A minibinder against a P-loop ATPase

The starting design is a 94-residue minibinder that meets its target mainly through its strands and the loops between them. The target is an alphaproteobacterial P-loop ATPase of the Sll1717 family, or possibly one domain of it.

Target sequence: YTTCRDATWNSATLLDLIETRIKAKLGKSASWDKIIEPELMRGSQPKWNHILSRTFLRPRDVIRFLNGALKEAKKRGVEPILLSNKDIVSSREDYSSYLKAELDDEIRPHWQQWGEALQACSAISTITFEKSDFEREYRARVSKENKINTEEALSLLYRFSVIAYPTRSGYGGSGWVFQYIDQHSGWDSGAKNFKVHLGLKEYAKLREARST

Starting binder: MPIRRIFRATREEFERAKKRAARVLELYDDPDGIIYALLDERGRVAALVDVYDGGPKLAELGGVSLREALEVAEREYPELMRSFIEALREYLRR

Computed backbone of the complex, before any changes:
């Protein structure tokens, strides 16, 4: 077993991989920083971080996203070809469909009706949601064939990294526990709030919740 | 100096800043997020917040008008505060 080590990839090792591919295509002096326009994305986010947050930190996800963004950049017909913020944003919809298809392949053998749970998330329409809102929308959409109850649905969505739950106070850290990032944490059956993985944002038509 | 710091906030930091505000003013929204001004009781900007893609970003100010916040951001932090600048321009145009 030497070919399935995707869990060991992080921002730095993925950047090294992408730099290697860039140099192979464009020459030894090429680099990530030289193929992007330098402007930060919204929220003062580097383009690299924007892309990674929509992946499962797997080489194939990053490459798929970048190929889509490059296709958008090439449409402008401007030389030299540099990736802009708009190229990255414009490529998100096709990328999100790709990621959903990858998740279909992973989840459907275990839960054929998982799409009904994702439809419940779409009906809530926000990237973060409360357990009670999911329960209401999921129960309204569960087909007769779907034997998975609300609690089981949330735990399966977490298991496949479709959703995250909040970190507990006192542990430190950034706020959300996704299984693909924190592989040693288990499901938290006490969680009342969840976040959908950003890679599904466009497919599921989600937006940020308003503050009240 | 009216802009004190610009940083990624925790949820707790954002909630505390929001609780201290006399008003929360929505400046701009789009599918990716919402930008707020947190106003004090005199209607002066204490903070700008961009709630975007997994966490708030705050710019703390020393109690300035919206127009002064725009002018200072444009002068001193045109790149770091680009989204705030665009939101302020759009809001003040209305």
């Amino acid at each position: 077993y030497t070919t399935c080590r995707d869990a060991t990839w992080n921002s730095a090792t993925l950047l090294d991989l992408i730099e290697t591919r860039i140099k192979a295509k464009l020459g030894k002096s090429a680099s990530w920083d030289k193929i992007i326009e330098p402007e930060l994305m919204r929220g003062s986010q580097p383009k690299w971080n924007h892309i990674l947050s929509r992946t499962f930190l797997r080489p194939r996800d990053v490459i798929r996203f970048l190929n889509g963004a490059l296709k958008e950049a090439k449409k402008r017909g401007v030389e030299p070809i540099l990736l802009s913020n708009k190229d990255i944003v414009s490529s998100r919809e096709d990328y999100s469909s790709y990621l959903k298809a990858e998740l279909d392949d992973e989840i459907r053998p275990h839960w054929q009706q998982w799409g009904e749970a994702l439809q419940a998330c779409s009906a809530i329409s926000t990237i973060t949601f409360e357990k009670s809102d999911f329960e209401r929308e999921y129960r309204a959409r569960v087909s007769k064939e779907n034997k998975i109850n609300t609690e089981e649905a949330l735990s399966l969505l977490y298991r496949f990294s479709v959703i995250a739950y909040p970190t507990r106070s006192g542990y430190g850290g950034s706020g959300w526990v996704f299984q693909y990032i924190d592989q040693h944490s288990g499901w938290d059956s006490g969680a009342k709030n969840f976040k959908v993985h950003l890679g599904l944002k466009e497919y599921a038509k989600l937006r940020e919740a308003r503050s009240t | 100096m009216p802009i004190r710091r610009i940083f990624r906030a925790t949820r707790e930091e954002f909630e505390r800043a929001k609780k201290r505000a006399a008003r929360v003013l929505e400046l701009y929204d789009d599918p990716d997020g919402i930008i707020y001004a947190l106003l004090d009781e005199r209607g002066r900007v204490a903070a700008l917040v961009d709630v975007y893609d997994g966490g708030p970003k705050l710019a703390e100010l020393g109690g300035v008008s919206l127009r002064e916040a725009l002018e200072v951001a444009e002068r001193e932090y045109p790149e770091l505060m680009r989204s705030f600048i665009e939101a302020l321009r759009e809001y003040l145009r209305r």

All structures here are computed, and whether an edit strengthens, weakens or preserves binding is likewise calculated rather than measured.

Binder D32 forms salt bridges with target R92 and K201, and binder D53 with target R54 and K201. Binder Y28, D30, I35, D50 and Y52 gather around target R42, while binder E26, D29, I34, Y36 and V51 meet the target's tail, E208 to S211. Each variant is made from the baseline, the best design so far, and compared with it.

Here's the takeaway for D32->T: predicted binding deteriorates sharply. This loop aspartate bridges target R92 and K201, despite lying near the like-charged E202. Threonine is neutral and probably cannot replace that attraction, though the variant yields no reliable pose in which to check.

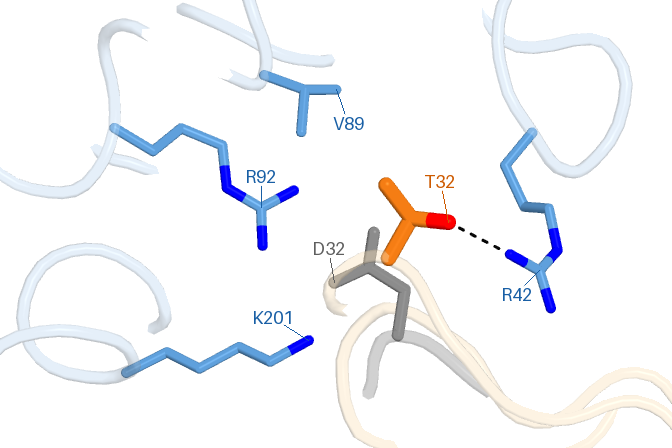
D32->T near target R92 and K201, with the old side chain gray, the new one orange and target residues blue. Only one of the repeated predictions is pictured each time, with dashes for its possible hydrogen bonds; the text counts only contacts that most of the models share.

The G54->P substitution greatly reduces predicted affinity. The loop glycine only grazes target K195 and E208, and with proline the complex cannot be modelled confidently. Proline restricts the backbone and lacks an amide hydrogen, so it may distort the turn beside binder D53.

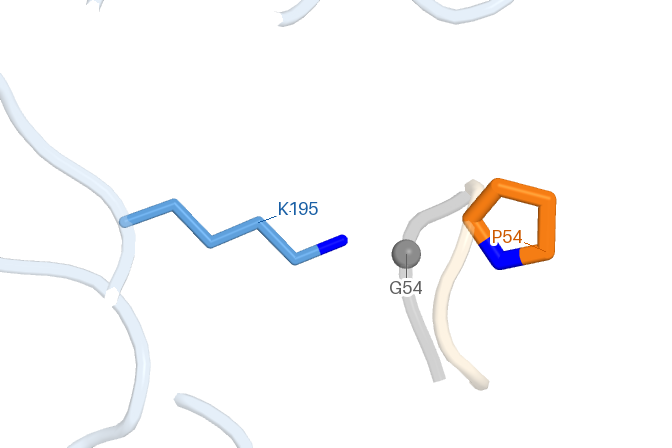
G54->P with target K195.

Modelled binding by the R82->Q variant resembles that of the baseline. In the binder's third helix, arginine brushes target E39, and glutamine brushes L40 and S44 instead. One marginal contact replaces another, and R82 stays.

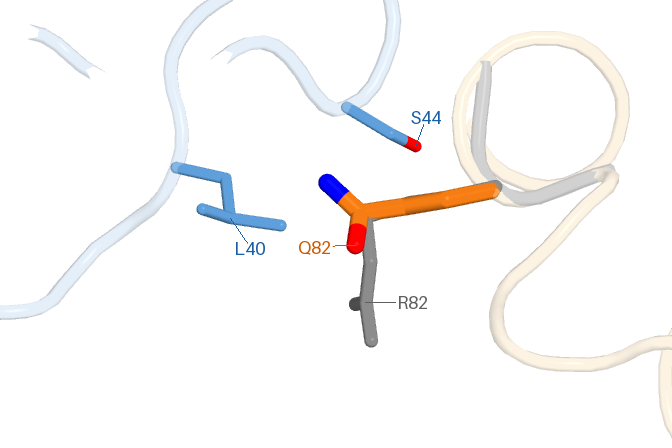
R82->Q with target L40 and S44, the old binder overlaid on the new pose.

For G55->D, the takeaway is that predicted binding improves. Glycine in the fifth strand has no lasting contact, whereas aspartate forms a salt bridge with target K195 and a hydrogen bond with W176. Binder I34 also gains packing against target E208. Offering a carboxylate to a nearby lysine plausibly explains the gain, and this variant becomes the baseline.

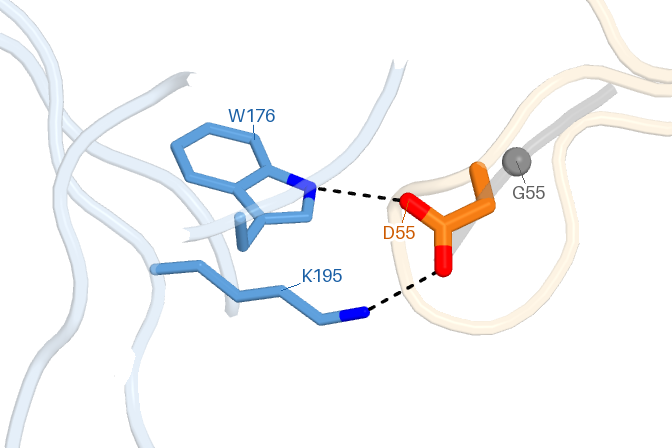
G55->D with target W176 and K195.

The R8->H substitution is neutral with respect to predicted affinity. Arginine reaches from the first strand to hydrogen-bond with the backbone of target G43, while the shorter histidine makes no persistent contact. That bond appears dispensable, but with nothing gained, R8 remains.

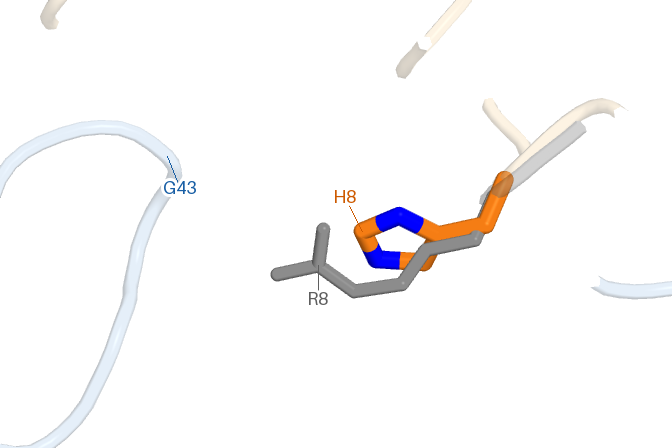
R8->H with target G43.

Binding by the E79->P variant is computed to match the baseline's. The loop glutamate skims target S44, and proline makes a backbone hydrogen bond to it. Binder L80 loses its own bond to S44, binder Y52 gains one to target Q45, and binder D32 no longer sits close to target E202. These shifts seem to balance, and the edit is not kept.

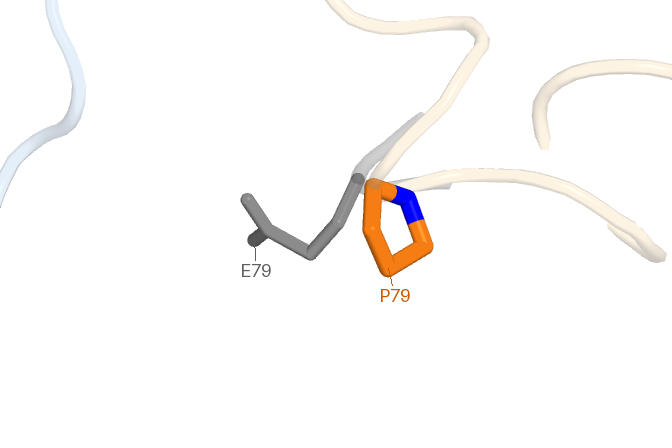
E79->P, with the old binder overlaid on the new pose and no target residue near enough to draw.

The takeaway for G54->K is that predicted binding falls steeply. In the current baseline, the glycine backbone hydrogen-bonds to target E208; with lysine, no dependable pose emerges. Two very different replacements have now fared badly, suggesting that this loop needs glycine's small size or backbone freedom.

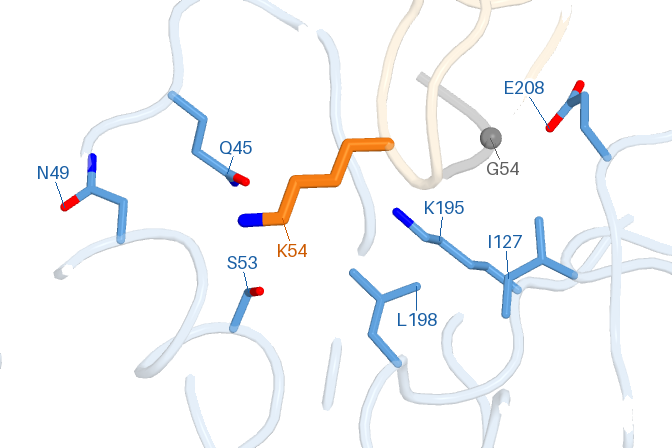
G54->K overlaid on the earlier design's pose, with target residues including I127, K195, L198 and E208.

The V51->E substitution lowers predicted affinity. Valine in the fourth strand rests against target E208, but glutamate makes only glancing contact with E208, A209 and S211. Binder I34 and R11 lose their contacts with E208, and binder P31 loses its backbone bond to target K201. Binder D53 gains a backbone bond to E208 but also comes near its charge. Replacing nonpolar packing with an acid beside another acid is the likely cost, so V51 stays.

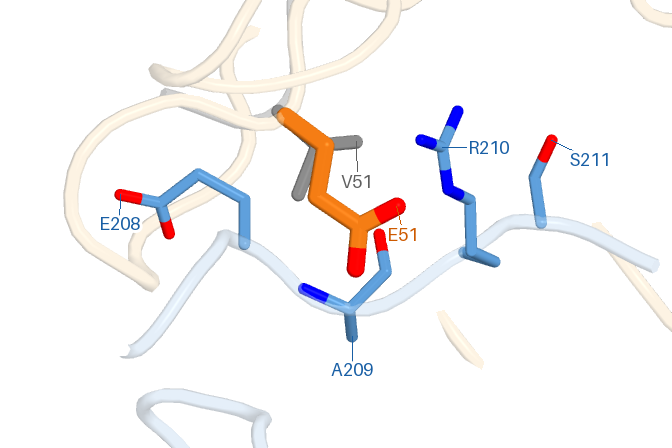
V51->E with target E208 through S211.

With E12->Y, E26->L and D53->W together, modelled binding trails the baseline by a wide margin. Position 12, in the first helix, has no regular contact either way. Leucine 26, in the second strand, packs against target R210 but gives up the salt bridge. Tryptophan 53 packs against target I127, L198 and K201, but forfeits the bridges to R54 and K201, and binder D32 loses its K201 bridge too. New packing and backbone bonds apparently cannot repay the lost charge pairs, although no single edit can be blamed. All three are dropped.

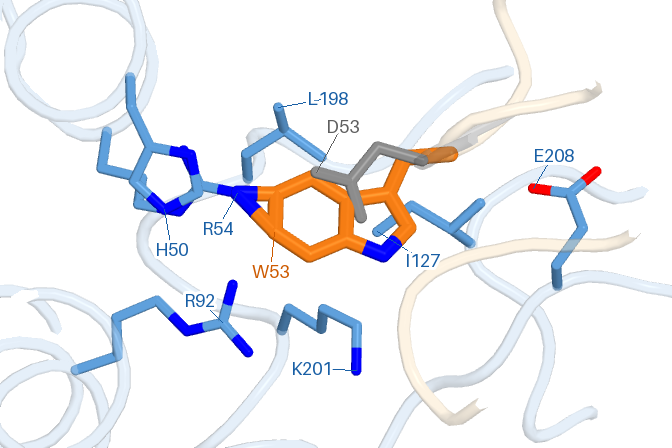
D53->W among target residues including R54, I127, L198 and K201.

Here's the takeaway for Y36->Q: predicted binding weakens. The third-strand tyrosine lies against target S211 and hydrogen-bonds to its backbone, whereas glutamine scarcely reaches it. Elsewhere, binder Y52 gains a bond to target Q45 and binder R11 loses its bridge to E208. The ring probably supplies reach and surface that glutamine lacks, and Y36 is retained.

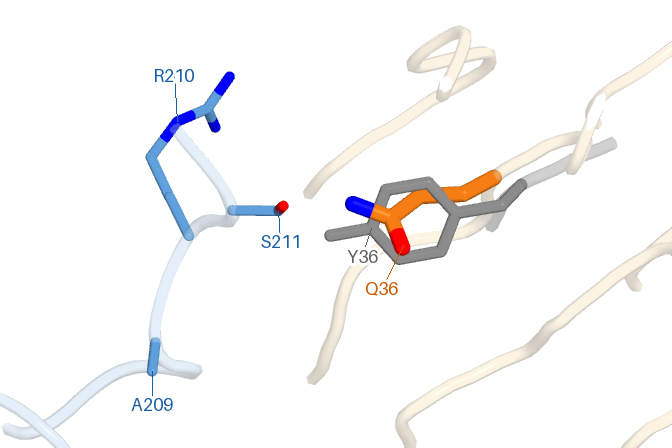
Y36->Q with target A209, R210 and S211.

The combined Y52->F, D55->G and K57->M substitutions leave predicted affinity about the same. Phenylalanine keeps the packing on target R42 and adds G43, while methionine, in the fifth strand, settles against G43 and S44, which lysine only brushed. Glycine surrenders the contacts with target K195 and W176. Since D55 helped on its own, the added packing may offset its removal. The baseline stands.

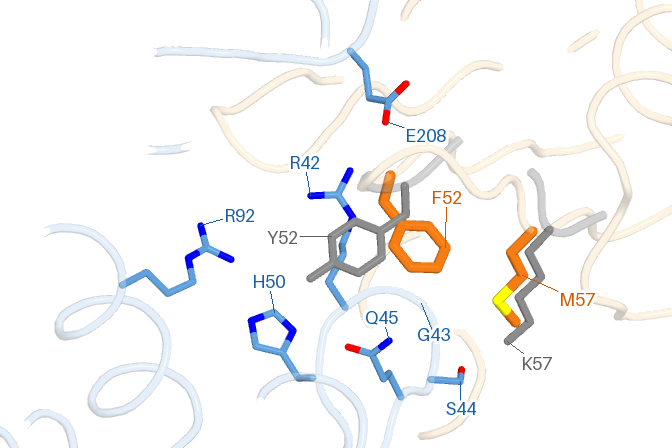
Y52->F and K57->M with target residues including R42, G43 and S44.

Computed binding by the K18->T variant is much like the baseline's. Lysine in the first helix hydrogen-bonds to target S211, which threonine hardly contacts. This bond seems to contribute little, and the edit is left behind.

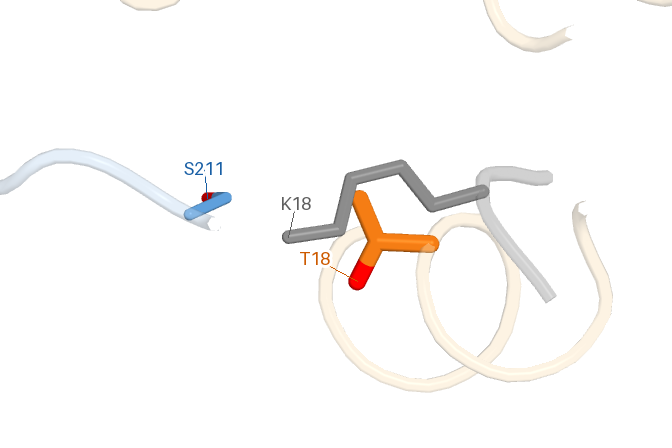
K18->T with target S211.

For R11->E, the takeaway is that predicted binding strengthens. This first-helix arginine forms a salt bridge with target E208, while glutamate only grazes P166 and W176. Binder D53 and G54 gain backbone bonds to target E208 and W176 respectively, binder D30 packs against target R42, and binder D32 is no longer close to target E202. Glutamate's own contacts do not explain the gain, which may come from this resettling. The variant becomes the baseline.

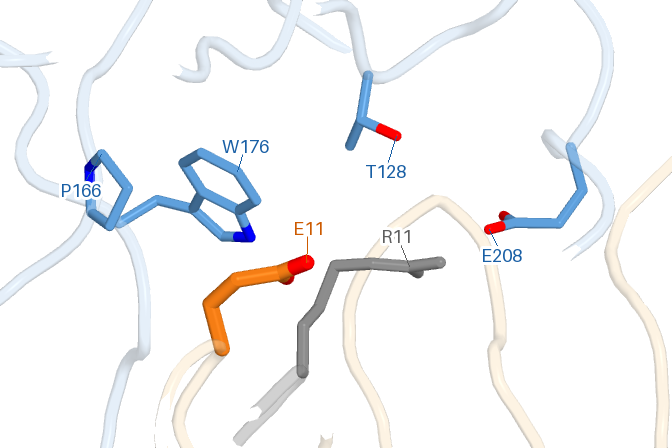
R11->E with target T128, P166, W176 and E208.

Together, the I6->L, P31->H and K57->L substitutions enhance predicted affinity. Position 6, in the first strand, stays out of steady contact, and position 57 still only skims target G43 and S44. In the loop, proline's backbone bond to target K201 gives way to histidine packing on R207 and a backbone-to-backbone bond with E208. Binder R8 gains bonds to the target's G43 and S44 backbone and binder Y28 packs on R42, while the D30 packing and the hydrogen bonds from binder Y52 to target H50 and binder D55 to target W176 disappear. Histidine changes the contacts most visibly, but its effect is not isolated. All three edits carry forward.

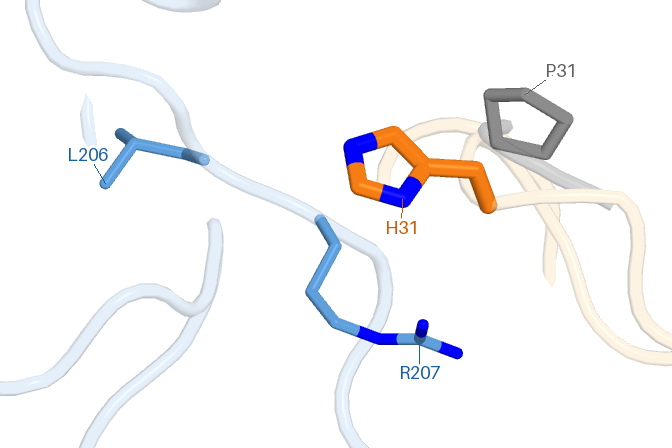
P31->H with target L206 and R207.

Binding by the R82->N variant is predicted to resemble that of the baseline. Arginine now packs and forms a salt bridge with target E39 and hydrogen-bonds to the L40 backbone, and asparagine keeps none of this. As with glutamine earlier, the position appears tolerant, and R82 stays.

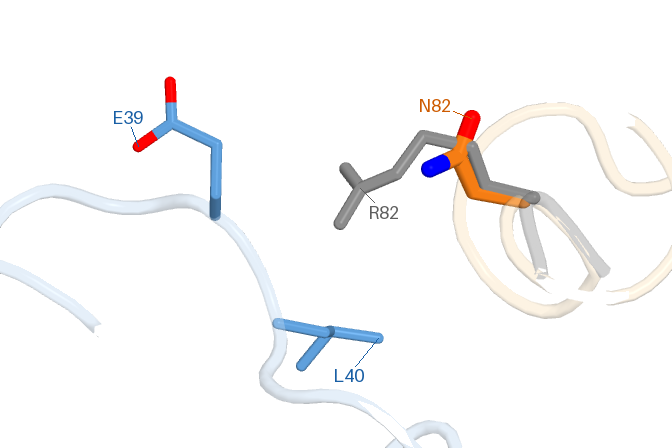
R82->N with target E39 and L40.

The best design carries I6->L, R11->E, P31->H, G55->D and K57->L. Its interface is modelled with confidence, and its predicted binding is far better than that of the start.

Final binder: MPIRRLFRATEEEFERAKKRAARVLELYDDHDGIIYALLDERGRVAALVDVYDGDPLLAELGGVSLREALEVAEREYPELMRSFIEALREYLRR

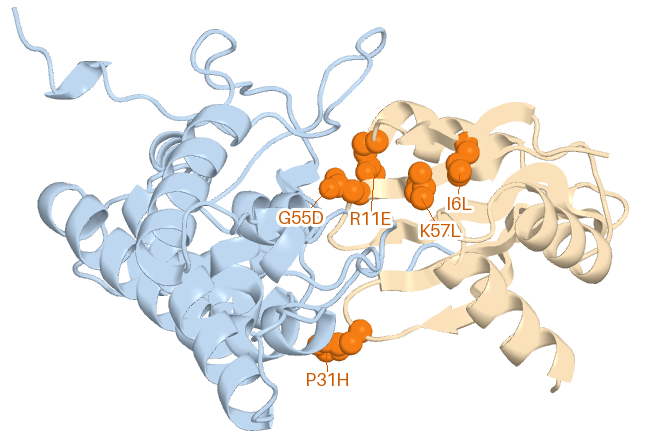
The final complex, with the target pale blue, the binder pale orange and side chains that differ from the start as orange spheres.

The predictions favor a binder that answers this target's basic residues with acids: D32 facing target R92 and K201, D55 facing K195 and, on evidence from a combined variant only, D53 facing R54 and K201 and E26 facing R210. They favor glycine at binder 54, a nonpolar valine at 51 against target E208, and tyrosine at 36 against S211. Glutamate is preferred to arginine at 11, and H31 against target R207 is favored as part of a group of edits. An aromatic ring at 52 covers target R42, with tyrosine or phenylalanine both plausible, while positions 8, 18, 79 and 82 tolerate the replacements tried. The changes to avoid are neutralizing D32, trading several salt bridges for hydrophobic bulk, crowding or stiffening position 54, putting an acid at 51, and replacing the ring at 36 with glutamine.